# Antibody variants against a helix-turn-helix transcriptional regulator

Target, a Saprospiraceae helix-turn-helix transcriptional regulator (possibly one domain): MSHPSNYLRIYRKKSPLTQSDMGFLIGLKEVSNISRYEKGQRQPTIEFLLNYHHIFELSIESFYEPQSELIKGHLTERIQMLILEIKKSNNTLKNNPRINFLEQIIIRLTNYINQ

Starting antibody Fv: VH: EVQLVQSGAEVKKPGESLKISCKGSGYSFFNYLIGWVRQMPGKGLEWMGIINPIVSKTRYSPSFQGQVTISADKSITTAYLQWSSLKASDTAMYYCARFEQFPLKSRFDLWGQGTLVTVSS VL: DIVMTQTPLSSPVTLGQPASISCRSSQSLQKPPLRNLLSWLQQRPGQPPRLLIYEASNRDSGVPDRFSGSGAGTDFTLKISRVEAEDVGVYYCMQLLQAPATFGGGTKVEIK

A model of the two together, with the target as the first chain:
Amino acid sequence: MSHPSNYLRIYRKKSPLTQSDMGFLIGLKEVSNISRYEKGQRQPTIEFLLNYHHIFELSIESFYEPQSELIKGHLTERIQMLILEIKKSNNTLKNNPRINFLEQIIIRLTNYINQ
Amino acid sequence: EVQLVQSGAEVKKPGESLKISCKGSGYSFFNYLIGWVRQMPGKGLEWMGIINPIVSKTRYSPSFQGQVTISADKSITTAYLQWSSLKASDTAMYYCARFEQFPLKSRFDLWGQGTLVTVSS
Amino acid sequence: DIVMTQTPLSSPVTLGQPASISCRSSQSLQKPPLRNLLSWLQQRPGQPPRLLIYEASNRDSGVPDRFSGSGAGTDFTLKISRVEAEDVGVYYCMQLLQAPATFGGGTKVEIK
């Protein structure tokens, strides 16, 4: 089974709330926008996402784990490229704290089992 | 091609040190970790630990913490498993495996051929 | 540690007939809302383990469609729809939800 692009619909359907209820709570004029957001056909505003966050008590990342996973992979690659680029310079006093910070990000992003 | 190649079989005596290797080739090491798995003769699989070879960050199973050292040399895409003092109970087959995490993968998708370590007087 | 219990220990099967292997975990392997962090591995005689199924139900590349995984939470099943001679070996489930990663005890599939 393929994964959806976000979990907005899944978590809403774990509650008794309908799309119409969400439209009312958020103050949207058109419920069809919620359907498009939930299907991944349109990107929601930050305001919309913060309403889901407060209503369902879940982080925005919880709703967007599929996209977050793609971002983590891409970000990890770009961090490694930046480390290699920084290492081309001989300014170790300035560069060592930068490299250490970047390496700590990689450790956090690639922690394969919850620690 | 894409593979993990382990160092050859070892015959050792108790008290000797040993370092075995696992070299990855044919793939980019971004987003991959290397795990080590023990299989004692006629027994099942045991997870020993895992390393991120880019930052040399390791995680050990509690059963193996302090018993072995996992390390890596990212310049040659090689991970290592090391004992400072072997015991007869270390006789086993040792596998390395590549861990793919992103996106939504969380799996050991590629396994080395194994390194048989025999420790006897 | 998450304890993984596999049944049966041995599964002798007539060639061409189905096989079913069960794996139970001592706690849920679900990473909400959809992911179950369980893999199935095959180890043919004299060979290293090979990934068959990841995240409970996804076949790895190159794995024949006669292999299927199902289940969620604490109960998982690997099915082989028609066992072939090359399917002889030991099958392991493996949880990847939390450290230490742990394996089931294995199920030996053999042709009778």
């Amino acid at each position: 089974m393929s994964h959806p692009s976000n979990y907005l619909r899944i978590y809403r359907k774990k509650s008794p709330l309908t799309q119409s209820d969400m439209g009312f709570l958020i103050g949207l004029k058109e419920v069809s926008n919620i359907s498009r957001y939930e299907k991944g056909q349109r990107q929601p505003t930050i305001e919309f996402l913060l309403n889901y966050h407060h209503i369902f008590e879940l982080s925005i990342e919880s709703f967007y784990e599929p996209q977050s996973e793609l971002i983590k992979g891409h970000l990890t690659e770009r961090i490694q490229m930046l480390i290699l680029e920084i290492k081309k310079s001989n300014n170790t006093l300035k560069n060592n704290p930068r490299i250490n910070f970047l390496e700590q990000i990689i450790i956090r992003l690639t922690n394969y089992i919850n620690q | 091609e894409v593979q993990l190649v382990q160092s050859g079989a070892e015959v050792k005596k108790p008290g000797e040190s040993l370092k075995i290797s696992c070299k990855g080739s044919g793939y980019s090491f971004f987003n991959y970790l290397i795990g080590w798995v023990r299989q004692m003769p006629g027994k099942g699989l045991e997870w020993m630990g895992i390393i991120n070879p880019i930052v040399s960050k390791t995680r050990y199973s509690p059963s193996f913490q302090g018993q072995v050292t996992i390390s890596a040399d990212k310049s040659i895409t090689t991970a290592y498993l090391q004992w400072s003092s072997l015991k007869a109970s270390d006789t086993a087959m040792y596998y390395c495996a590549r861990f793919e995490q992103f996106p939504l993968k969380s799996r050991f998708d590629l396994w080395g051929q194994g390194t048989l370590v025999t420790v006897s007087s | 540690d998450i304890v993984m219990t596999q049944t049966p220990l041995s599964s002798p099967v007539t060639l061409g007939q189905p096989a079913s292997i069960s794996c139970r975990s001592s706690q849920s392997l679900q990473k909400p809302p959809l992911r179950n962090l369980l893999s199935w591995l095959q180890q043919r005689p004299g060979q290293p383990p090979r990934l068959l199924i990841y995240e409970a139900s996804n076949r790895d590349s190159g794995v024949p469609d006669r292999f299927s995984g199902s289940g969620a939470g604490t109960d998982f099943t690997l099915k082989i729809s028609r066992v072939e001679a090359e399917d002889v070996g030991v099958y392991y489930c493996m949880q990847l939800l939390q450290a230490p990663a742990t394996f089931g005890g294995g199920t030996k599939v053999e042709i009778k």

All structures and outcomes here are computed predictions, with nothing measured in a laboratory.

## Trial 1: F to H at H:102

Changing F to H at position H:102 is predicted to weaken binding greatly. (H: and L: mark the sequentially numbered heavy and light chains; target residues have no prefix.) The phenylalanine, in CDR-H3, rests against E69, K72, G73 and L109, whereas the variant cannot be placed reliably. Histidine may be too small and polar for this surface. The starting design remains the template, the best design so far.

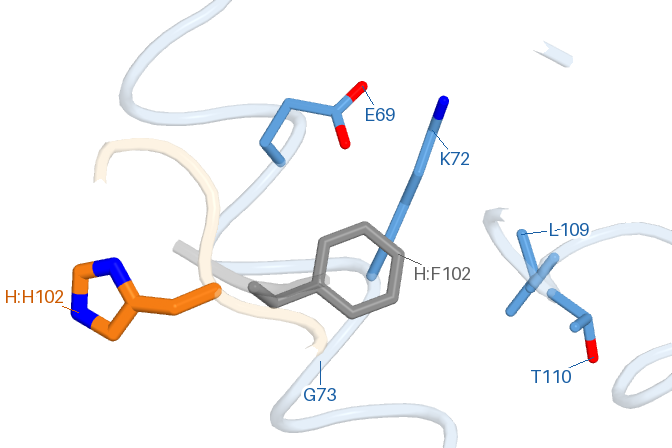
F to H at H:102 beside E69, K72, G73 and L109, with the old side chain gray, the new orange and target residues blue. Throughout, dashed lines are the polar contacts of just the one model drawn; some don't hold up in repeat predictions, and the text doesn't count them.

## Trial 2: F to T at H:30, F to Y at H:102, L to V at L:34

Combining F to T at position H:30, F to Y at H:102 and L to V at L:34 gives a better predicted binder. H:T30 replaces packing against E77 and Q80 with a hydrogen bond to Q80, plausibly suiting this polar patch. H:Y102 still covers E69, K72 and G73, and hydrogen-bonds to the L109 backbone. L:V34 keeps I10 but trades H3 and P4 for Y7. All three enter the template, their contributions unresolved.

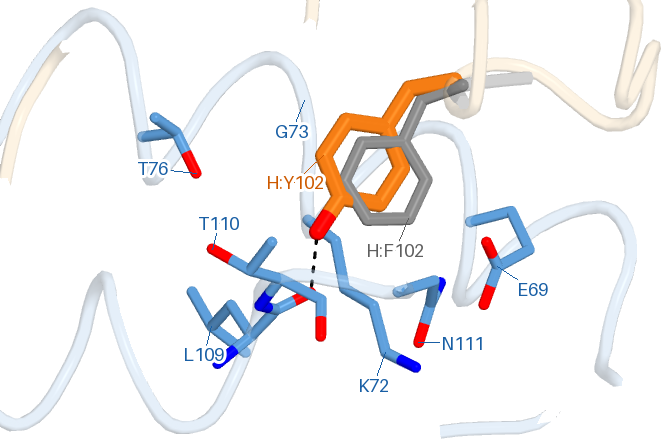
F to Y at H:102, with E69, K72, G73 and L109.

## Trial 3: I to F at H:54, Y to F at H:102

Together, I to F at position H:54 and Y to F at H:102 are predicted to strengthen binding. The larger H:F54 reaches I83 as well as Q80 and I106, probably burying more nonpolar surface. H:F102 gives up its hydrogen bond and lies against L109 again, so that bond appears dispensable. Both mutations are kept.

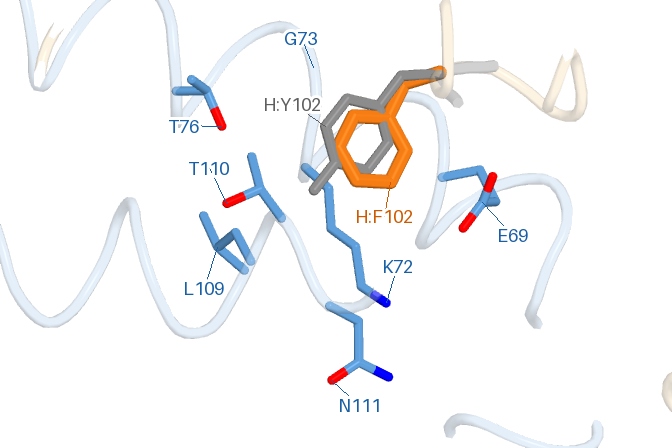
Y to F at H:102, with E69, K72, G73 and L109.

## Trial 4: T to Y at H:58

Predicted binding is essentially unchanged by T to Y at position H:58. Either residue only grazes I113, so the ring seems to have little to grip. The template stands.

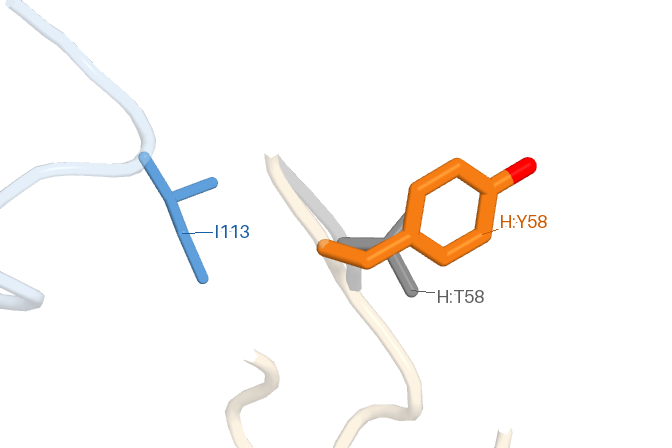
T to Y at H:58, near I113.

## Trial 5: L to G at H:104, V to L at L:34, A to V at L:99

A much poorer predicted binder results from L to G at position H:104, V to L at L:34 and A to V at L:99. In the template, H:L104 touches H3, P66 and E69, L:V34 meets Y7, and L:A99 skims Y112 and Q115. The variant has no dependable pose and is dropped. Glycine may cost packing and loosen CDR-H3, though its effect is not isolated.

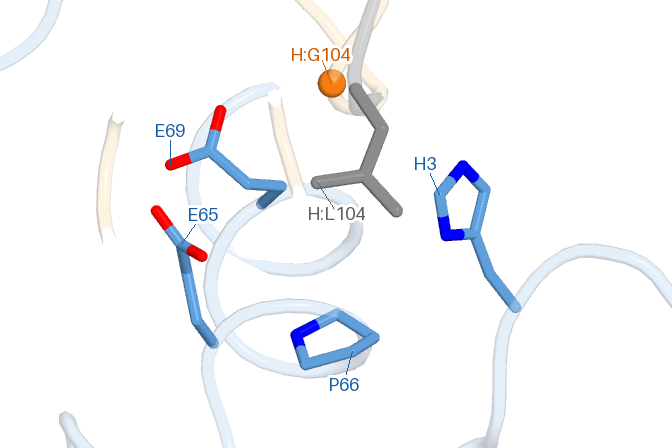
L to G at H:104, with H3, E65, P66 and E69.

## Trial 6: P to S at L:32

Mutating P to S at position L:32 is predicted to strengthen binding. Proline only brushes Y11 and E65, while serine sits against Y7 and hydrogen-bonds to Y7 and E65. These bonds, which proline cannot donate, apparently outweigh a lost salt bridge between L:K31 and E65. Serine joins the template.

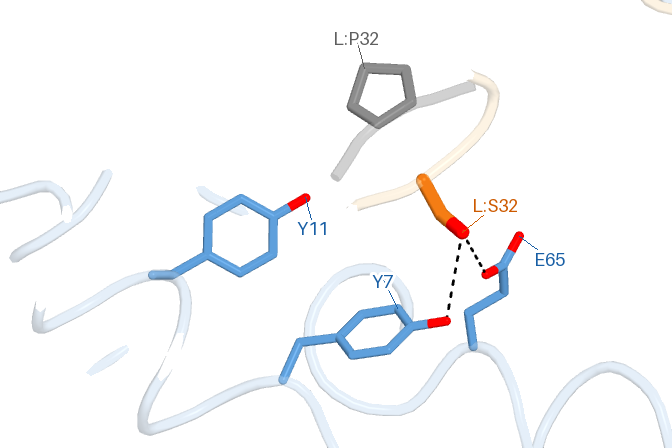
P to S at L:32, among Y7, Y11 and E65.

## Trial 7: F to T at H:108

With F to T at position H:108, the design is a poorer predicted binder. Phenylalanine leans on I113, but the shorter threonine makes no lasting contact. H:W47, H:P103 and H:L104 also lose contacts, suggesting that the ring helps position its surroundings. The template keeps phenylalanine.

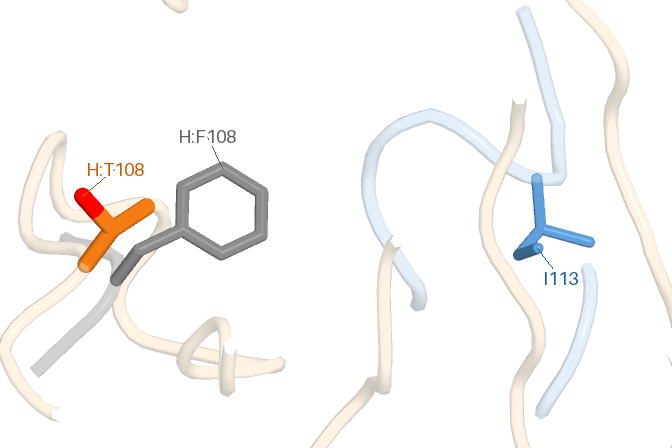
F to T at H:108, near I113.

## Trial 8: V to L at L:34, Q to I at L:98

Pairing V to L at position L:34 with Q to I at L:98 yields a better predicted binder. Leucine retains H3 and P4 and exchanges Y7 for the aliphatic I10. L:98 stays peripheral, shifting from I113 and N114 toward Y112. Elsewhere, H:R59 gains a hydrogen bond to the Y112 backbone and H:Q101 one to N111, so the benefit may be partly indirect. Both mutations carry forward.

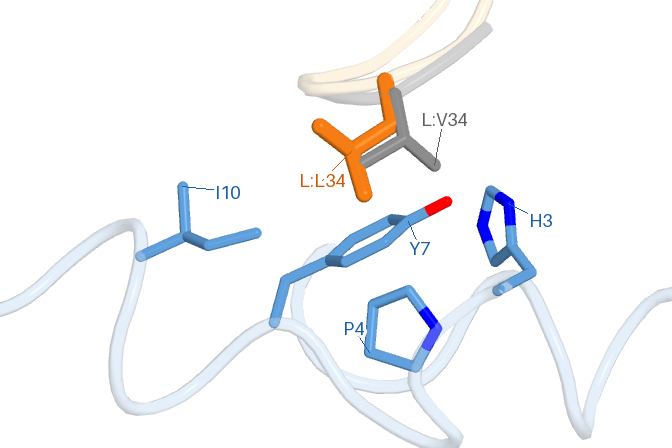
V to L at L:34, with H3, P4, Y7 and I10.

## Trial 9: F to N at H:99, F to W at H:102

Binding is predicted to weaken sharply with F to N at position H:99 and F to W at H:102. The small, polar H:N99 loses hold of Y112. H:W102 keeps G73 but leaves E69 and K72 for T76, perhaps because it is too bulky. Either could be responsible, and neither is kept.

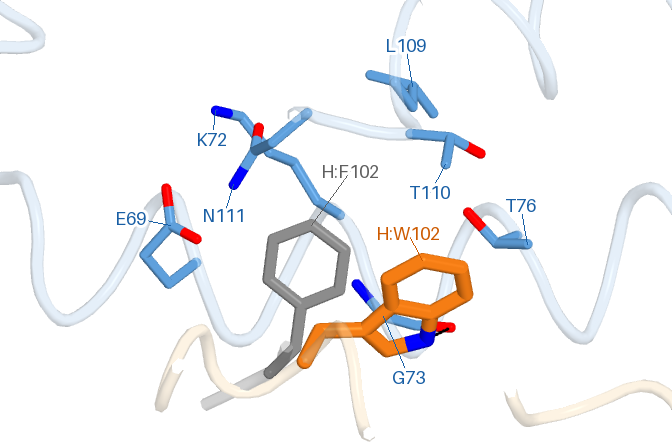
F to W at H:102, with E69, K72, G73 and T76.

## Trial 10: N to D at H:31, L to G at L:34

Introducing N to D at position H:31 and L to G at L:34 makes a far poorer predicted binder. No trustworthy complex emerges. Glycine removes the side chain that meets H3, P4 and I10, while aspartate might be repelled by E77, which H:N31 lightly touches. The template is unchanged.

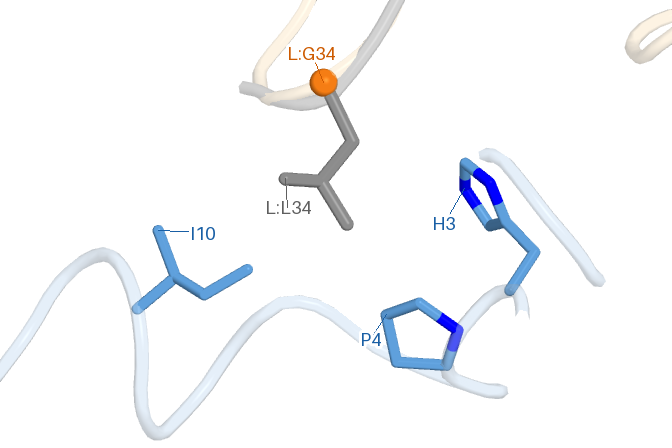
L to G at L:34, overlaid on the template's pose, with H3, P4 and I10.

## Trial 11: I to F at H:50

The mutation I to F at position H:50 is predicted to weaken binding severely. Both residues contact Y112, so that contact does not explain the result. The larger ring may displace its neighbors, since H:Q101 loses its hydrogen bonds to N111 and H:N52 its packing against T110. Isoleucine stays.

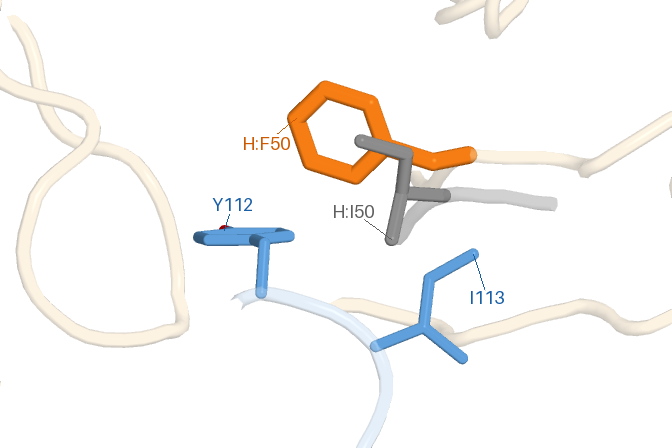
I to F at H:50, beside Y112 and I113.

## Trial 12: L to D at H:33, F to I at H:54, L to F at H:104

The variant with L to D at position H:33, F to I at H:54 and L to F at H:104 is a much poorer predicted binder. H:33 swaps leucine packing against T110 for a charge against Y112, probably costly to bury. H:I54 no longer reaches I83. H:F104 adds M1 but loses the backbone hydrogen bond to E69. The causes cannot be separated, and all three are discarded.

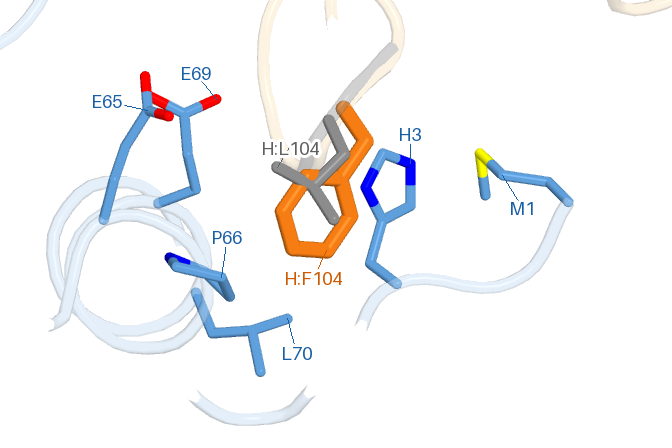
L to F at H:104, with M1, H3, P66 and E69.

## Trial 13: F to D at H:54, R to N at L:35

Changing F to D at position H:54 and R to N at L:35 is predicted to weaken binding greatly. The variant's placement is uncertain. Aspartate likely suits I83 and I106 poorly, and neutral asparagine cannot replace arginine's salt bridges to E65 and E69. Neither enters the template.

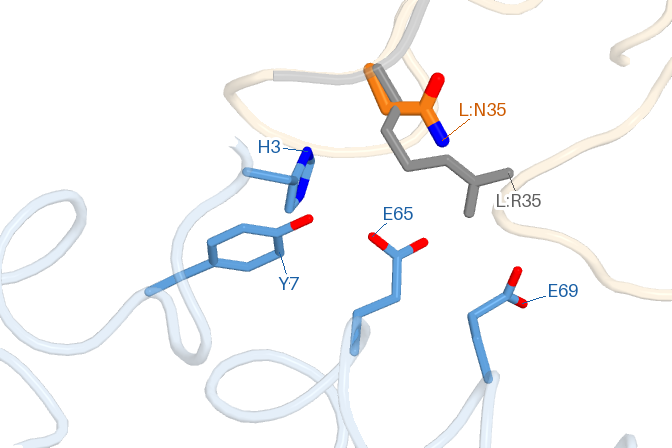
R to N at L:35, overlaid on the template's pose, with H3, E65 and E69.

## Trial 14: K to D at H:57, L to G at L:34

Combining K to D at position H:57 with L to G at L:34 gives a poorer predicted binder. The shorter H:D57 keeps I107 but loses I113, and L:G34 lets go of H3, P4 and I10. Reduced packing at either site could account for this, and both mutations are set aside.

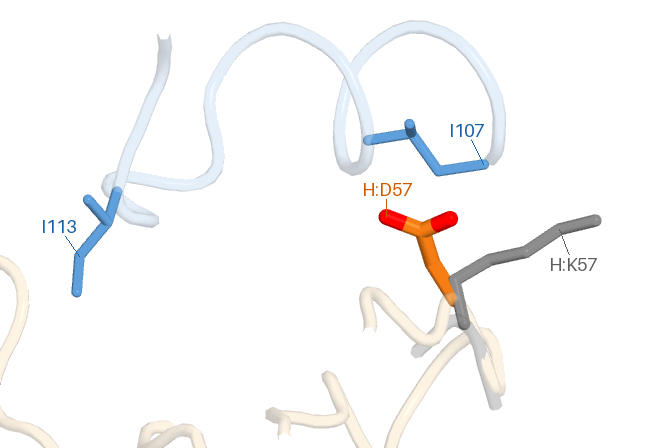
K to D at H:57, beside I107 and I113.

## The final design and what the predictions favor

The template from trial 8 is the best overall and a far better predicted binder than the start, with a moderately confident interface. It differs from the start in carrying H:T30, H:F54, L:S32 and L:I98.

Final sequence: VH: EVQLVQSGAEVKKPGESLKISCKGSGYSFTNYLIGWVRQMPGKGLEWMGIINPFVSKTRYSPSFQGQVTISADKSITTAYLQWSSLKASDTAMYYCARFEQFPLKSRFDLWGQGTLVTVSS VL: DIVMTQTPLSSPVTLGQPASISCRSSQSLQKSPLRNLLSWLQQRPGQPPRLLIYEASNRDSGVPDRFSGSGAGTDFTLKISRVEAEDVGVYYCMQLLIAPATFGGGTKVEIK

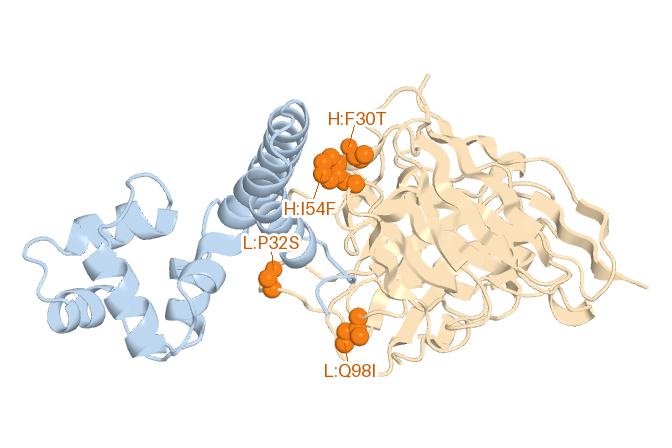
The final complex, with the target pale blue, the binder pale orange and side chains differing from the start as orange spheres.

The predictions favor well-fitted hydrophobic side chains: H:F102 against E69, K72 and G73, H:F54 against I83 and I106, H:I50 and H:F99 around Y112, and leucines at H:104 and L:34 near the target's N terminus, with H:F108 in apparent support. Polar partners complete the interface: H:T30 for Q80, H:Q101 for N111, L:S32 for Y7 and E65, and the positive L:R35 for E65 and E69.

Single mutations argue against histidine at H:102, phenylalanine at H:50 and threonine at H:108. Combined mutations suggest, less firmly, avoiding glycine at the contacting leucines, aspartate at packing positions, and oversized rings at H:102 or H:104.